Biochemist: The target is a bacterial cupin: MATHFTVPHAHFTTGMSVYPVGEGAPMHKHNCDEQVTLLEGTGECEIGGVITPLAYLDSTYIPAGIFHCFRNMGTTPMRILWVYDTVRVTRTFAADGIEVEHLSPADLMGNALSQ

The starting nanobody, numbered sequentially, is: QVQLVESGGGSVQAGGSLRLSCAASGSTSSIKTMAWFRQAPGKGREGVAVIDDKTYYADAVKGRFTISQDNAKNTLYLQMNSLKPEDTAMYYCAAVVIESSLPLYPFIYIEQYWGQGTQVTVSS

The two are predicted to dock like this:
């Protein structure tokens, strides 16, 4: 899916992710700035080494190149709304240092994989 | 909603084979990607194999494991050959649903679904 290619003149990428209890976004960084807002459940984020609990409508701003992750530490699904300030987003995972395209198989599964 | 149910786990001797299955039910038309993960005792959960348009494998299983799916039945498989004791783990089926809306500015929706797991034990 390449939604940023179906809207001419788009300048950002937006969406949401739903994480079951105990799941979340692994430690990574982007080529762009990101805002994340909690819409459902509870959790925590770690941004630049600082851990902060998240509640309904808490918003984070994550500059490009800063390692961060989100964890569902609650008892119900965690829903986050995210916005990237570019249309071509990458993720670089802390575990392997490999930069991947947003929504690629490696991005969706959060680990190094090969054909 | 998507429900995933794994089967096919068991105990085998090193060098043996097993075939895992994962049946997906519910709103399966929105599934973008399916995968197998595993978790050994005292370790974190790790990706094993992924299938969408192509297949992808962790280095530790490449050449020994084959991921596949039945187009008509929403069933995911993992054929595991030449099994080693280090393959001992709980194996999980996972699915990622990705949806977007059009003609408005596309809004990407991502949700992960997990099965209950099936145990694989490989003795030397």
């Amino acid at each position: 899916m390449a939604t940023h290619f179906t809207v001419p003149h788009a300048h950002f990428t937006t969406g949401m992710s739903v994480y079951p209890v105990g799941e979340g976004a692994p430690m990574h960084k982007h080529n762009c700035d990101e805002q994340v807002t909690l819409l459902e459940g509870t959790g925590e984020c770690e941004i630049g080494g600082v851990i902060t609990p998240l509640a309904y409508l808490d918003s984070t701003y994550i500059p490009a190149g800063i390692f961060h992750c989100f964890r569902n530490m609650g008892t119900t699904p965690m829903r986050i709304l995210w916005v990237y300030d570019t249309v071509r987003v990458t993720r670089t995972f802390a575990a392997d240092g490999i930069e991947v395209e947003h929504l690629s198989p490696a991005d969706l599964m959060g680990n190094a994989l090969s054909q | 909603q998507v429900q995933l149910v794994e089967s096919g786990g068991g105990s085998v001797q090193a060098g043996g084979s097993l075939r895992l299955s994962c049946a997906a039910s519910g709103s399966t038309s929105s599934i973008k990607t399916m995968a197998w993960f595993r978790q050994a005792p005292g370790k974190g959960r790790e990706g094993v194999a992924v299938i969408d348009d192509k297949t992808y494998y962790a280095d530790a299983v490449k050449g020994r494991f084959t991921i596949s799916q039945d187009n008509a039945k929403n069933t995911l498989y993992l054929q595991m050959n030449s099994l080693k004791p280090e393959d001992t783990a709980m194996y999980y089926c996972a699915a990622v649903v990705i949806e977007s809306s059009l003609p408005l500015y596309p809004f990407i929706y991502i949700e992960q679904y997990w099965g209950q797991g099936t145990q694989v034990t490989v003795s030397s």

Structural biologist: All structures and effects on binding here are computed, not measured.

Biochemist: What happens with Tyr57 to His, Ile108 to Leu and Ile110 to Arg in the binder?

Structural biologist: Predicted affinity drops sharply, and no reliable pose emerges. Originally, Tyr57 in CDR2 pairs backbones with target Ser114, while Ile108 and Ile110 in CDR3 hydrogen-bond along the target strand at Thr14, Met16 and Val18. Any of the changes could be responsible, so the starting sequence remains the working design.

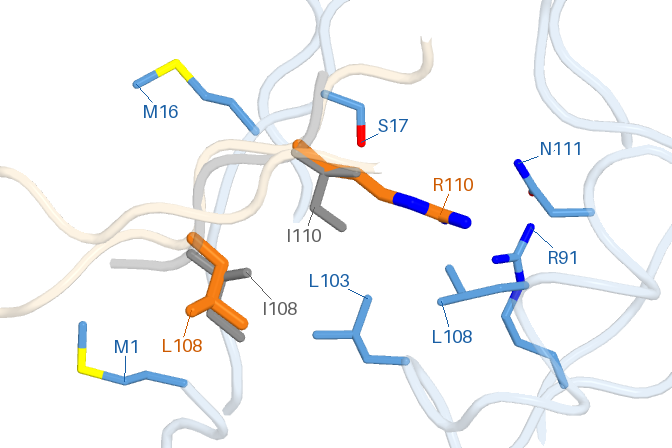
Ile108 to Leu and Ile110 to Arg near target Met16, Ser17 and Leu103, with old side chains gray, new ones orange and target residues blue. In every panel, a dashed line is a polar contact in that particular model; the text goes by what most predictions agree on, which may be fewer bonds.

Biochemist: And Gln112 to Val, in CDR3?

Structural biologist: Predicted affinity is about the same. Gln rests against target Tyr19, whereas Val only grazes Val18 and Pro20, so the Tyr19 contact seems dispensable. We keep Gln.

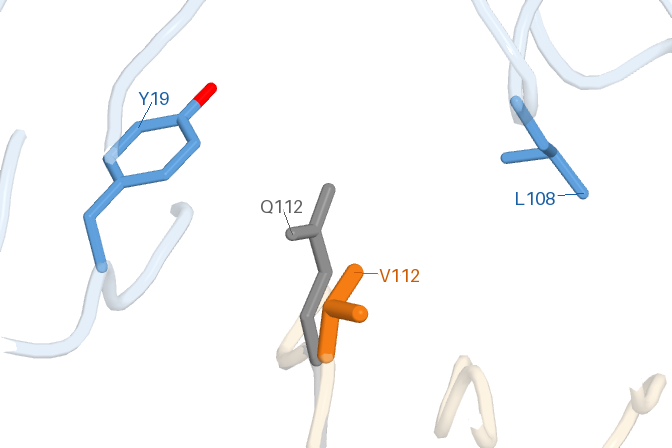
Gln112 to Val, with target Tyr19 and Leu108.

Biochemist: What about Pro106 to Tyr with Glu111 to Gln?

Structural biologist: The pair is expected to reduce affinity and is dropped. These CDR3 residues originally touch target Val7 and Val18, respectively. The mutant has no dependable pose, leaving the cause unclear.

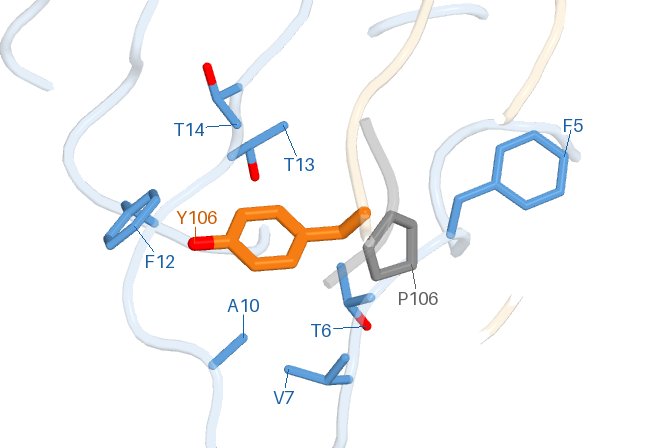
Pro106 to Tyr, with target Val7, Phe12 and Thr14.

Biochemist: Asp52 to Glu with Tyr109 to Arg?

Structural biologist: There is little change in predicted affinity, and neither is kept. Position 52 in CDR2 skims target Pro105 either way. Arg109 preserves the packing on target Met16 but approaches the similarly charged Arg79. Small gains, such as binder Thr33 meeting target Leu108, may offset that repulsion.

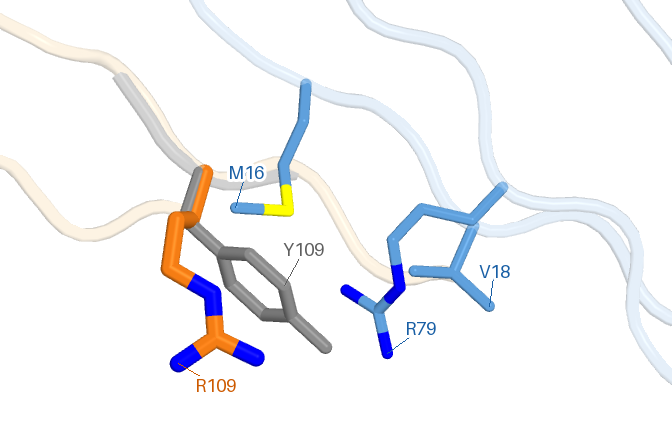
Tyr109 to Arg, with target Met16, Val18 and Arg79.

Biochemist: How does Ile108 to Gly with Ile110 to Gln fare?

Structural biologist: Predicted affinity decreases. The backbone bonds survive, and Gln110 adds a hydrogen bond to target Ser17, but Gly108 gives up the packing on target Thr3, Trp82 and Leu103. Lost nonpolar contact and a floppier backbone are plausible costs. Both isoleucines stay.

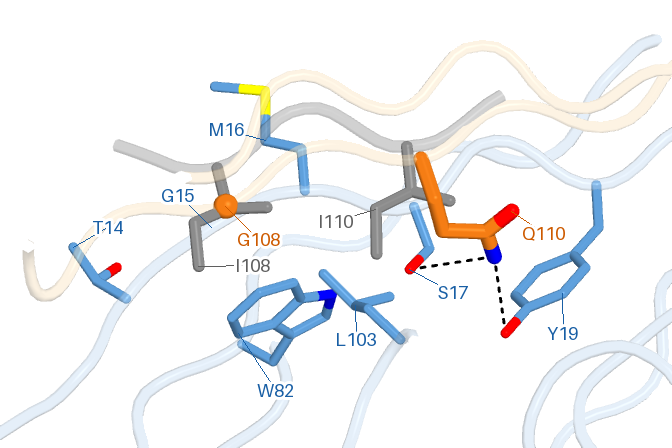
Ile108 to Gly and Ile110 to Gln, with target Ser17, Trp82 and Leu103.

Biochemist: Glu99 to Asp?

Structural biologist: Predicted affinity is essentially unchanged. Neither acid makes lasting contact with the target from this CDR3 position, and Glu stays.

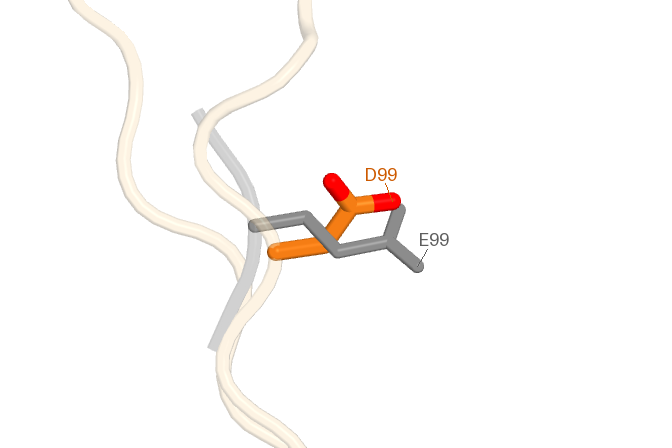
Glu99 to Asp, with no target residue close enough to draw.

Biochemist: What about Ile108 to Asn with Ile110 to Phe?

Structural biologist: That is computed to be strongly unfavorable, with no trustworthy pose, and is discarded. Polar Asn may suit the greasy target patch at Trp82 and Leu103 poorly, or Phe may crowd the strand near Ser17.

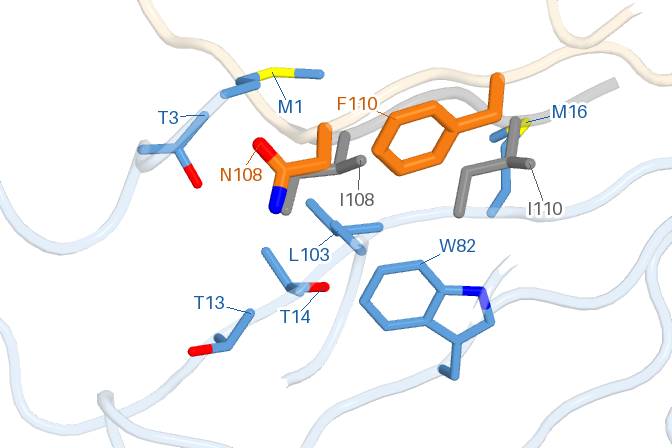
Ile108 to Asn and Ile110 to Phe, overlaid on the earlier pose, with target Met16, Trp82 and Leu103.

Biochemist: Lys54 to Thr, Ser100 to Asp and Glu111 to Phe?

Structural biologist: Predicted affinity is much lower, so none is retained. The original residues brush target Gln115, touch Met1 and lie against Val18, respectively. Without a credible mutant pose, those modest contacts don't explain the loss.

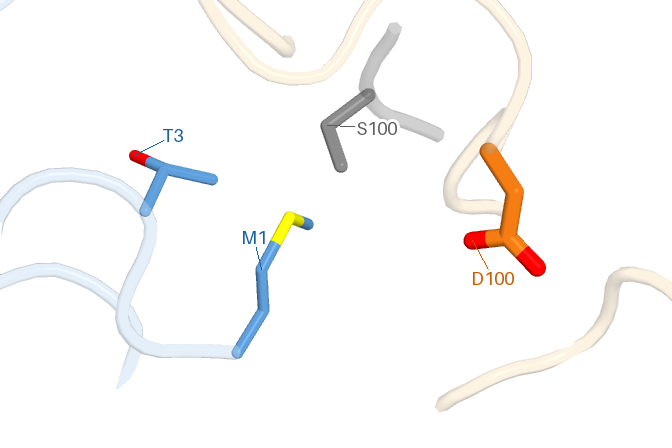
Ser100 to Asp, overlaid on the earlier pose, with target Met1 and Thr3.

Biochemist: Thr33 to Ile with Asp59 to Ser?

Structural biologist: Predicted affinity increases, and this becomes the working design. In CDR1, Thr33 only grazes Leu108 and Met109 on a target helix, whereas the larger, nonpolar Ile packs against Leu108. In CDR2, position 59 loses a faint touch on target Ser114. The hydrophobic contact may explain the gain, though neither change appears alone.

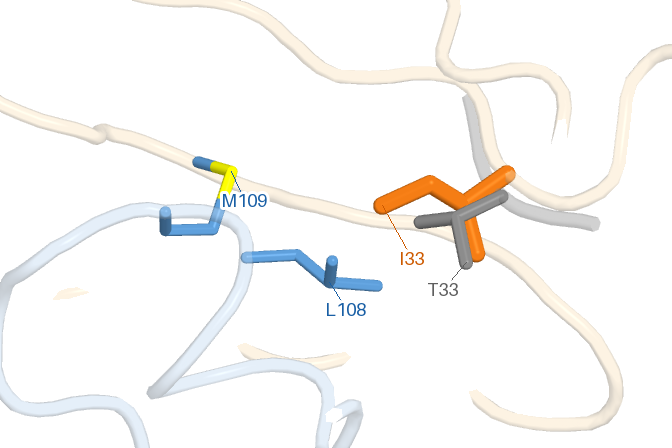
Thr33 to Ile, with target Leu108 and Met109.

Biochemist: Ile108 to Trp with Gln112 to Leu?

Structural biologist: This mutant is expected to reduce affinity greatly and is set aside. Trp keeps the backbone bonds and the contacts with target Trp82 and Leu103, adding Ala2. Leu112 leaves target Tyr19, and binder Tyr56 loses its packing on target Ser114. Since Val112 was tolerated, I suspect the bulky Trp, although its contacts show no obvious fault.

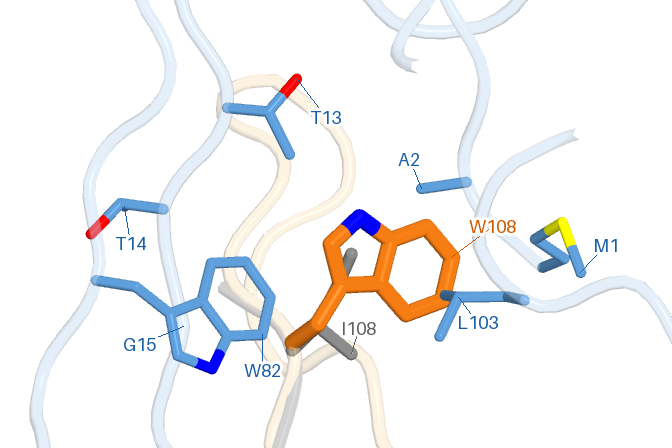
Ile108 to Trp, with target Ala2, Trp82 and Leu103.

Biochemist: And Ile110 to Tyr with Gln112 to Pro?

Structural biologist: Predicted affinity is lower, so we keep neither. Tyr110 holds the backbone bonds, reaches target Tyr19 and Leu108 and hydrogen-bonds to Asn111, but leaves Trp82. Pro112 still touches target Tyr19, while binder Ile98 comes away from target Leu108. Perhaps the ring displaces Ile98, or proline strains the loop.

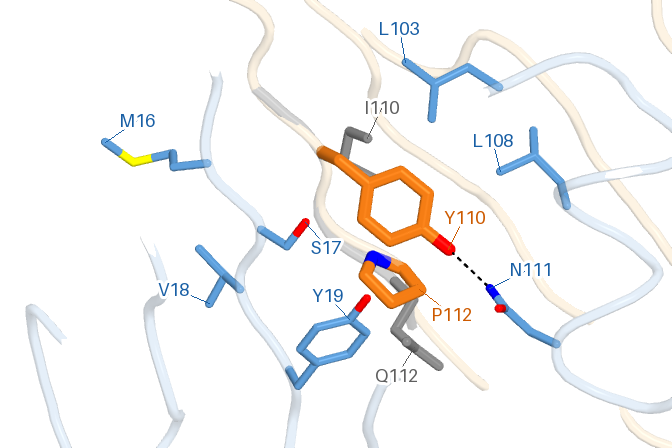
Ile110 to Tyr and Gln112 to Pro, with target Tyr19, Leu108 and Asn111.

Biochemist: Ala58 to Ser, Ser100 to Arg and Ile108 to Gln?

Structural biologist: Together they are computed to be very unfavorable and are dropped. Ser58, like Ala, skims target Ala112 and Leu113, and Arg100 newly reaches Thr6. Gln108 retains the backbone bonds but trades target Trp82 and Leu103 for Thr3, again suggesting that this patch prefers a nonpolar partner.

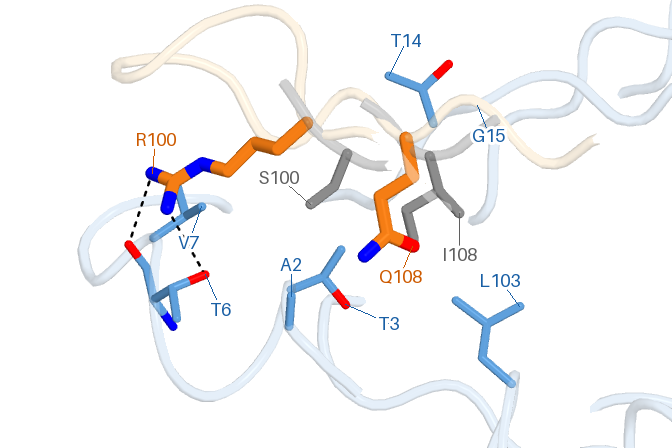
Ile108 to Gln and Ser100 to Arg, with target Thr3, Thr6 and Leu103.

Biochemist: Phe107 to Ala by itself?

Structural biologist: Predicted affinity decreases. This CDR3 ring covers target Thr14, Gly15, Met16 and Leu81, while Ala only brushes Ala2 and Thr14. Binder Tyr109 and Ile110 also lose packing, so the ring probably helps seat the loop. Phe stays.

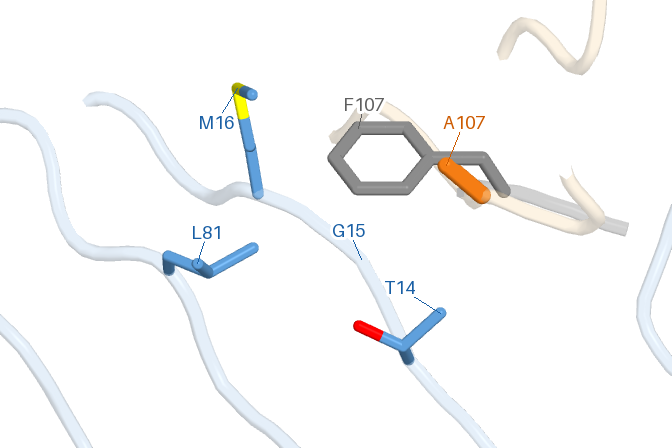
Phe107 to Ala, with target Thr14, Gly15, Met16 and Leu81.

Biochemist: Gln112 to Tyr?

Structural biologist: This is expected to enhance affinity and joins the working design. In place of the contact with target Tyr19, the new side chain hydrogen-bonds to the backbone of target Leu108. Its long reach and hydroxyl probably supply a link to the helix that Val could not.

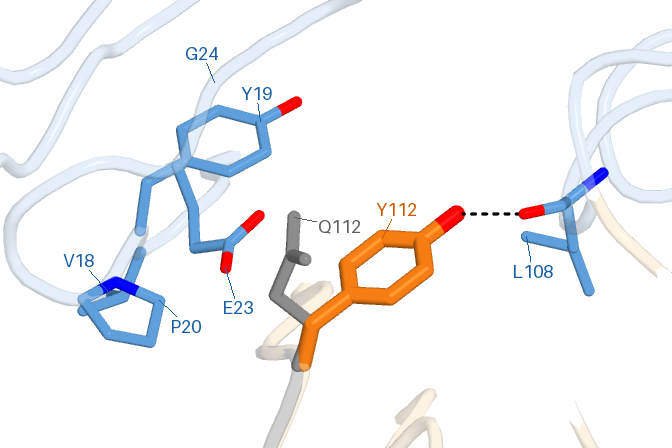
Gln112 to Tyr, with target Tyr19 and Leu108.

Biochemist: Val96 to Ile, Leu102 to Tyr and Tyr105 to Ser, all in CDR3?

Structural biologist: Predicted affinity is higher, and all are carried forward. Before and after, position 96 grazes target Leu108, 102 has no lasting contact, and 105 grazes Val7. Binder Pro106 gains packing on target Phe12, while Ile33 loses its packing on Leu108. These contacts don't clearly explain the improvement.

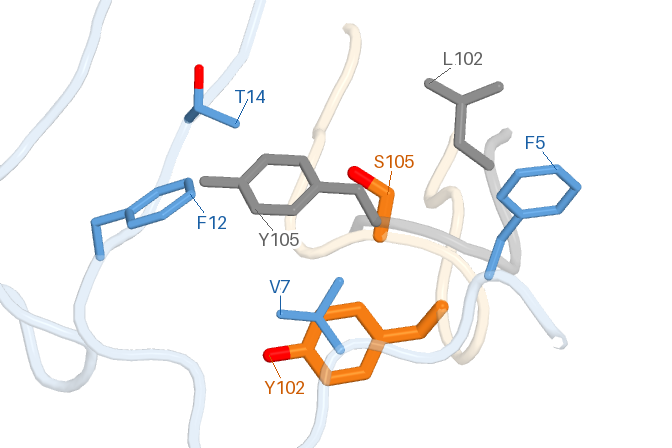
Tyr105 to Ser and Leu102 to Tyr, with target Val7, Phe12 and Thr14.

Biochemist: What does Pro106 to Tyr do on its own here?

Structural biologist: Predicted affinity hardly moves, so Pro stays. Tyr keeps target Phe12 and adds Val7 and Thr14, without evident benefit. The earlier loss might therefore reflect Glu111 to Gln, though the surrounding loop has since changed.

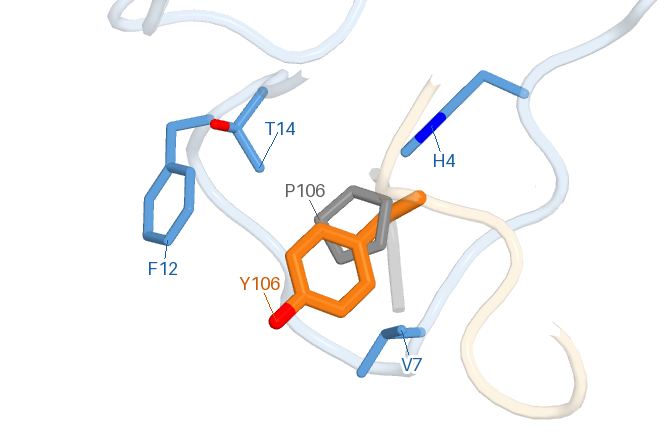
Pro106 to Tyr, with target Val7, Phe12 and Thr14.

Biochemist: Thr28 to Ile?

Structural biologist: The change is computed to be roughly neutral and isn't adopted. Neither residue engages the target from this part of CDR1.

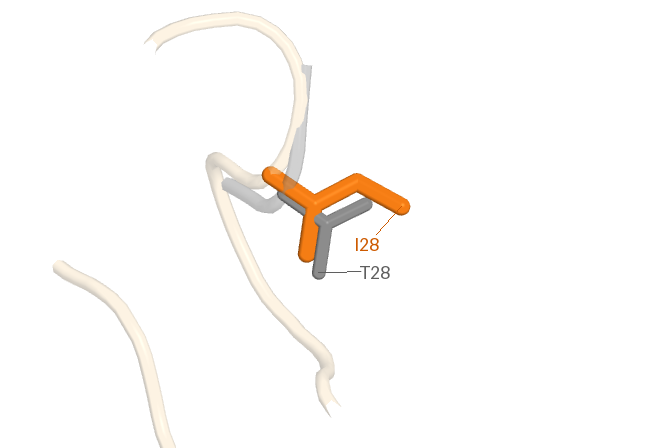
Thr28 to Ile, with no target residue near enough to show.

Biochemist: Asp52 to Gly with Ile98 to Leu?

Structural biologist: Predicted affinity falls, and both are dropped. Position 52 has no stable contact either way, but 98 in CDR3 switches from target Leu108 to Leu103. The pose shifts, making some new contacts while separating binder Ala35, Gly47 and Tyr56 from target Met109, Asn111 and Leu113, respectively. Altered branching or glycine's flexibility could be the cause.

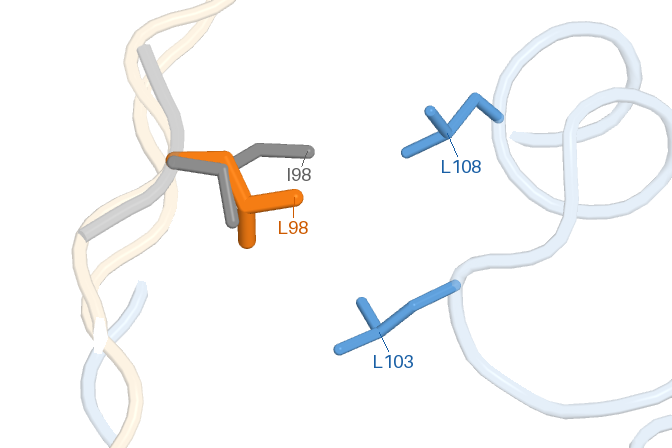
Ile98 to Leu, with target Leu103 and Leu108.

Biochemist: Pro106 to Tyr with Ile110 to Leu?

Structural biologist: Predicted affinity stays about level, and the working design stands. Tyr106 trades packing on target Phe12 for light touches on Phe5, Val7 and Thr14. Leu110 preserves the backbone bonds to target Met16 and Val18, so a similar aliphatic residue seems acceptable.

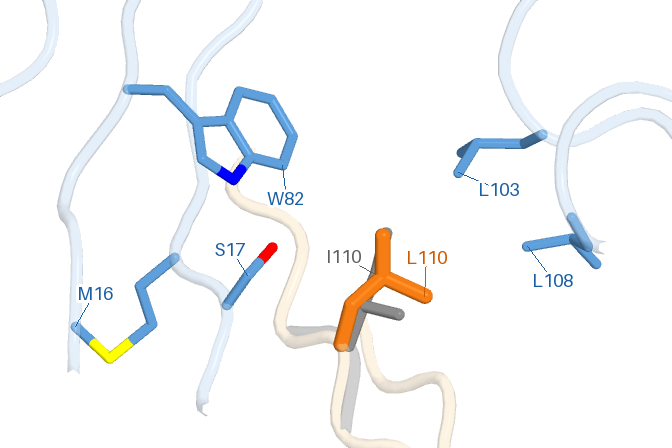
Ile110 to Leu, with target Met16, Ser17 and Trp82.

Biochemist: Which design is best overall?

Structural biologist: The one carrying Thr33 to Ile, Asp59 to Ser, Val96 to Ile, Leu102 to Tyr, Tyr105 to Ser and Gln112 to Tyr. Its interface is confidently modelled, and its predicted affinity is far above the starting design's: QVQLVESGGGSVQAGGSLRLSCAASGSTSSIKIMAWFRQAPGKGREGVAVIDDKTYYASAVKGRFTISQDNAKNTLYLQMNSLKPEDTAMYYCAAIVIESSYPLSPFIYIEYYWGQGTQVTVSS

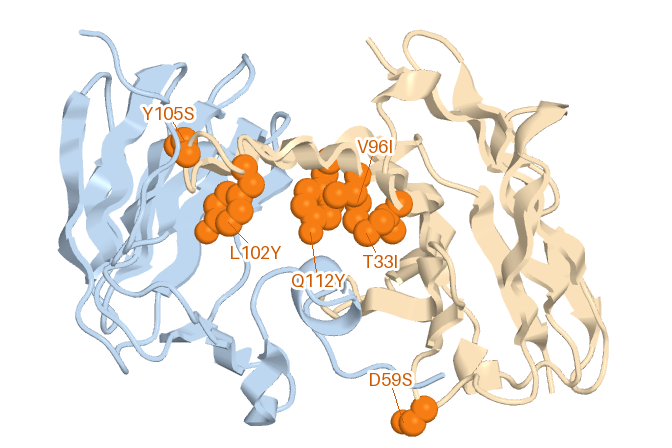
The final complex, with the target pale blue, the binder pale orange and changed side chains as orange spheres.

Biochemist: So what does this target want from a binder?

Structural biologist: The predictions favor a CDR3 whose positions 108 and 110 pair backbones with target Thr14, Met16 and Val18. They favor a large ring at 107 over target Met16 and Leu81, Ile at 108 beside target Leu103, Ile or Leu at 110, and Tyr at 112 bonding to the backbone of target Leu108.

The target helix meets nonpolar binder residues: Ile98 at Leu108, and Ala35, Phe37 and Val50 at Met109. Binder Tyr56, Tyr57 and Lys62 hold the target's tail, and Arg45 forms a salt bridge with target Glu23, though none of these is tested alone.

Avoid shrinking binder Phe107 to Ala. Also be wary of tiny, polar or oversized residues at 108, aromatic or polar ones at 110, and replacing Glu111, although that evidence comes only from combined changes.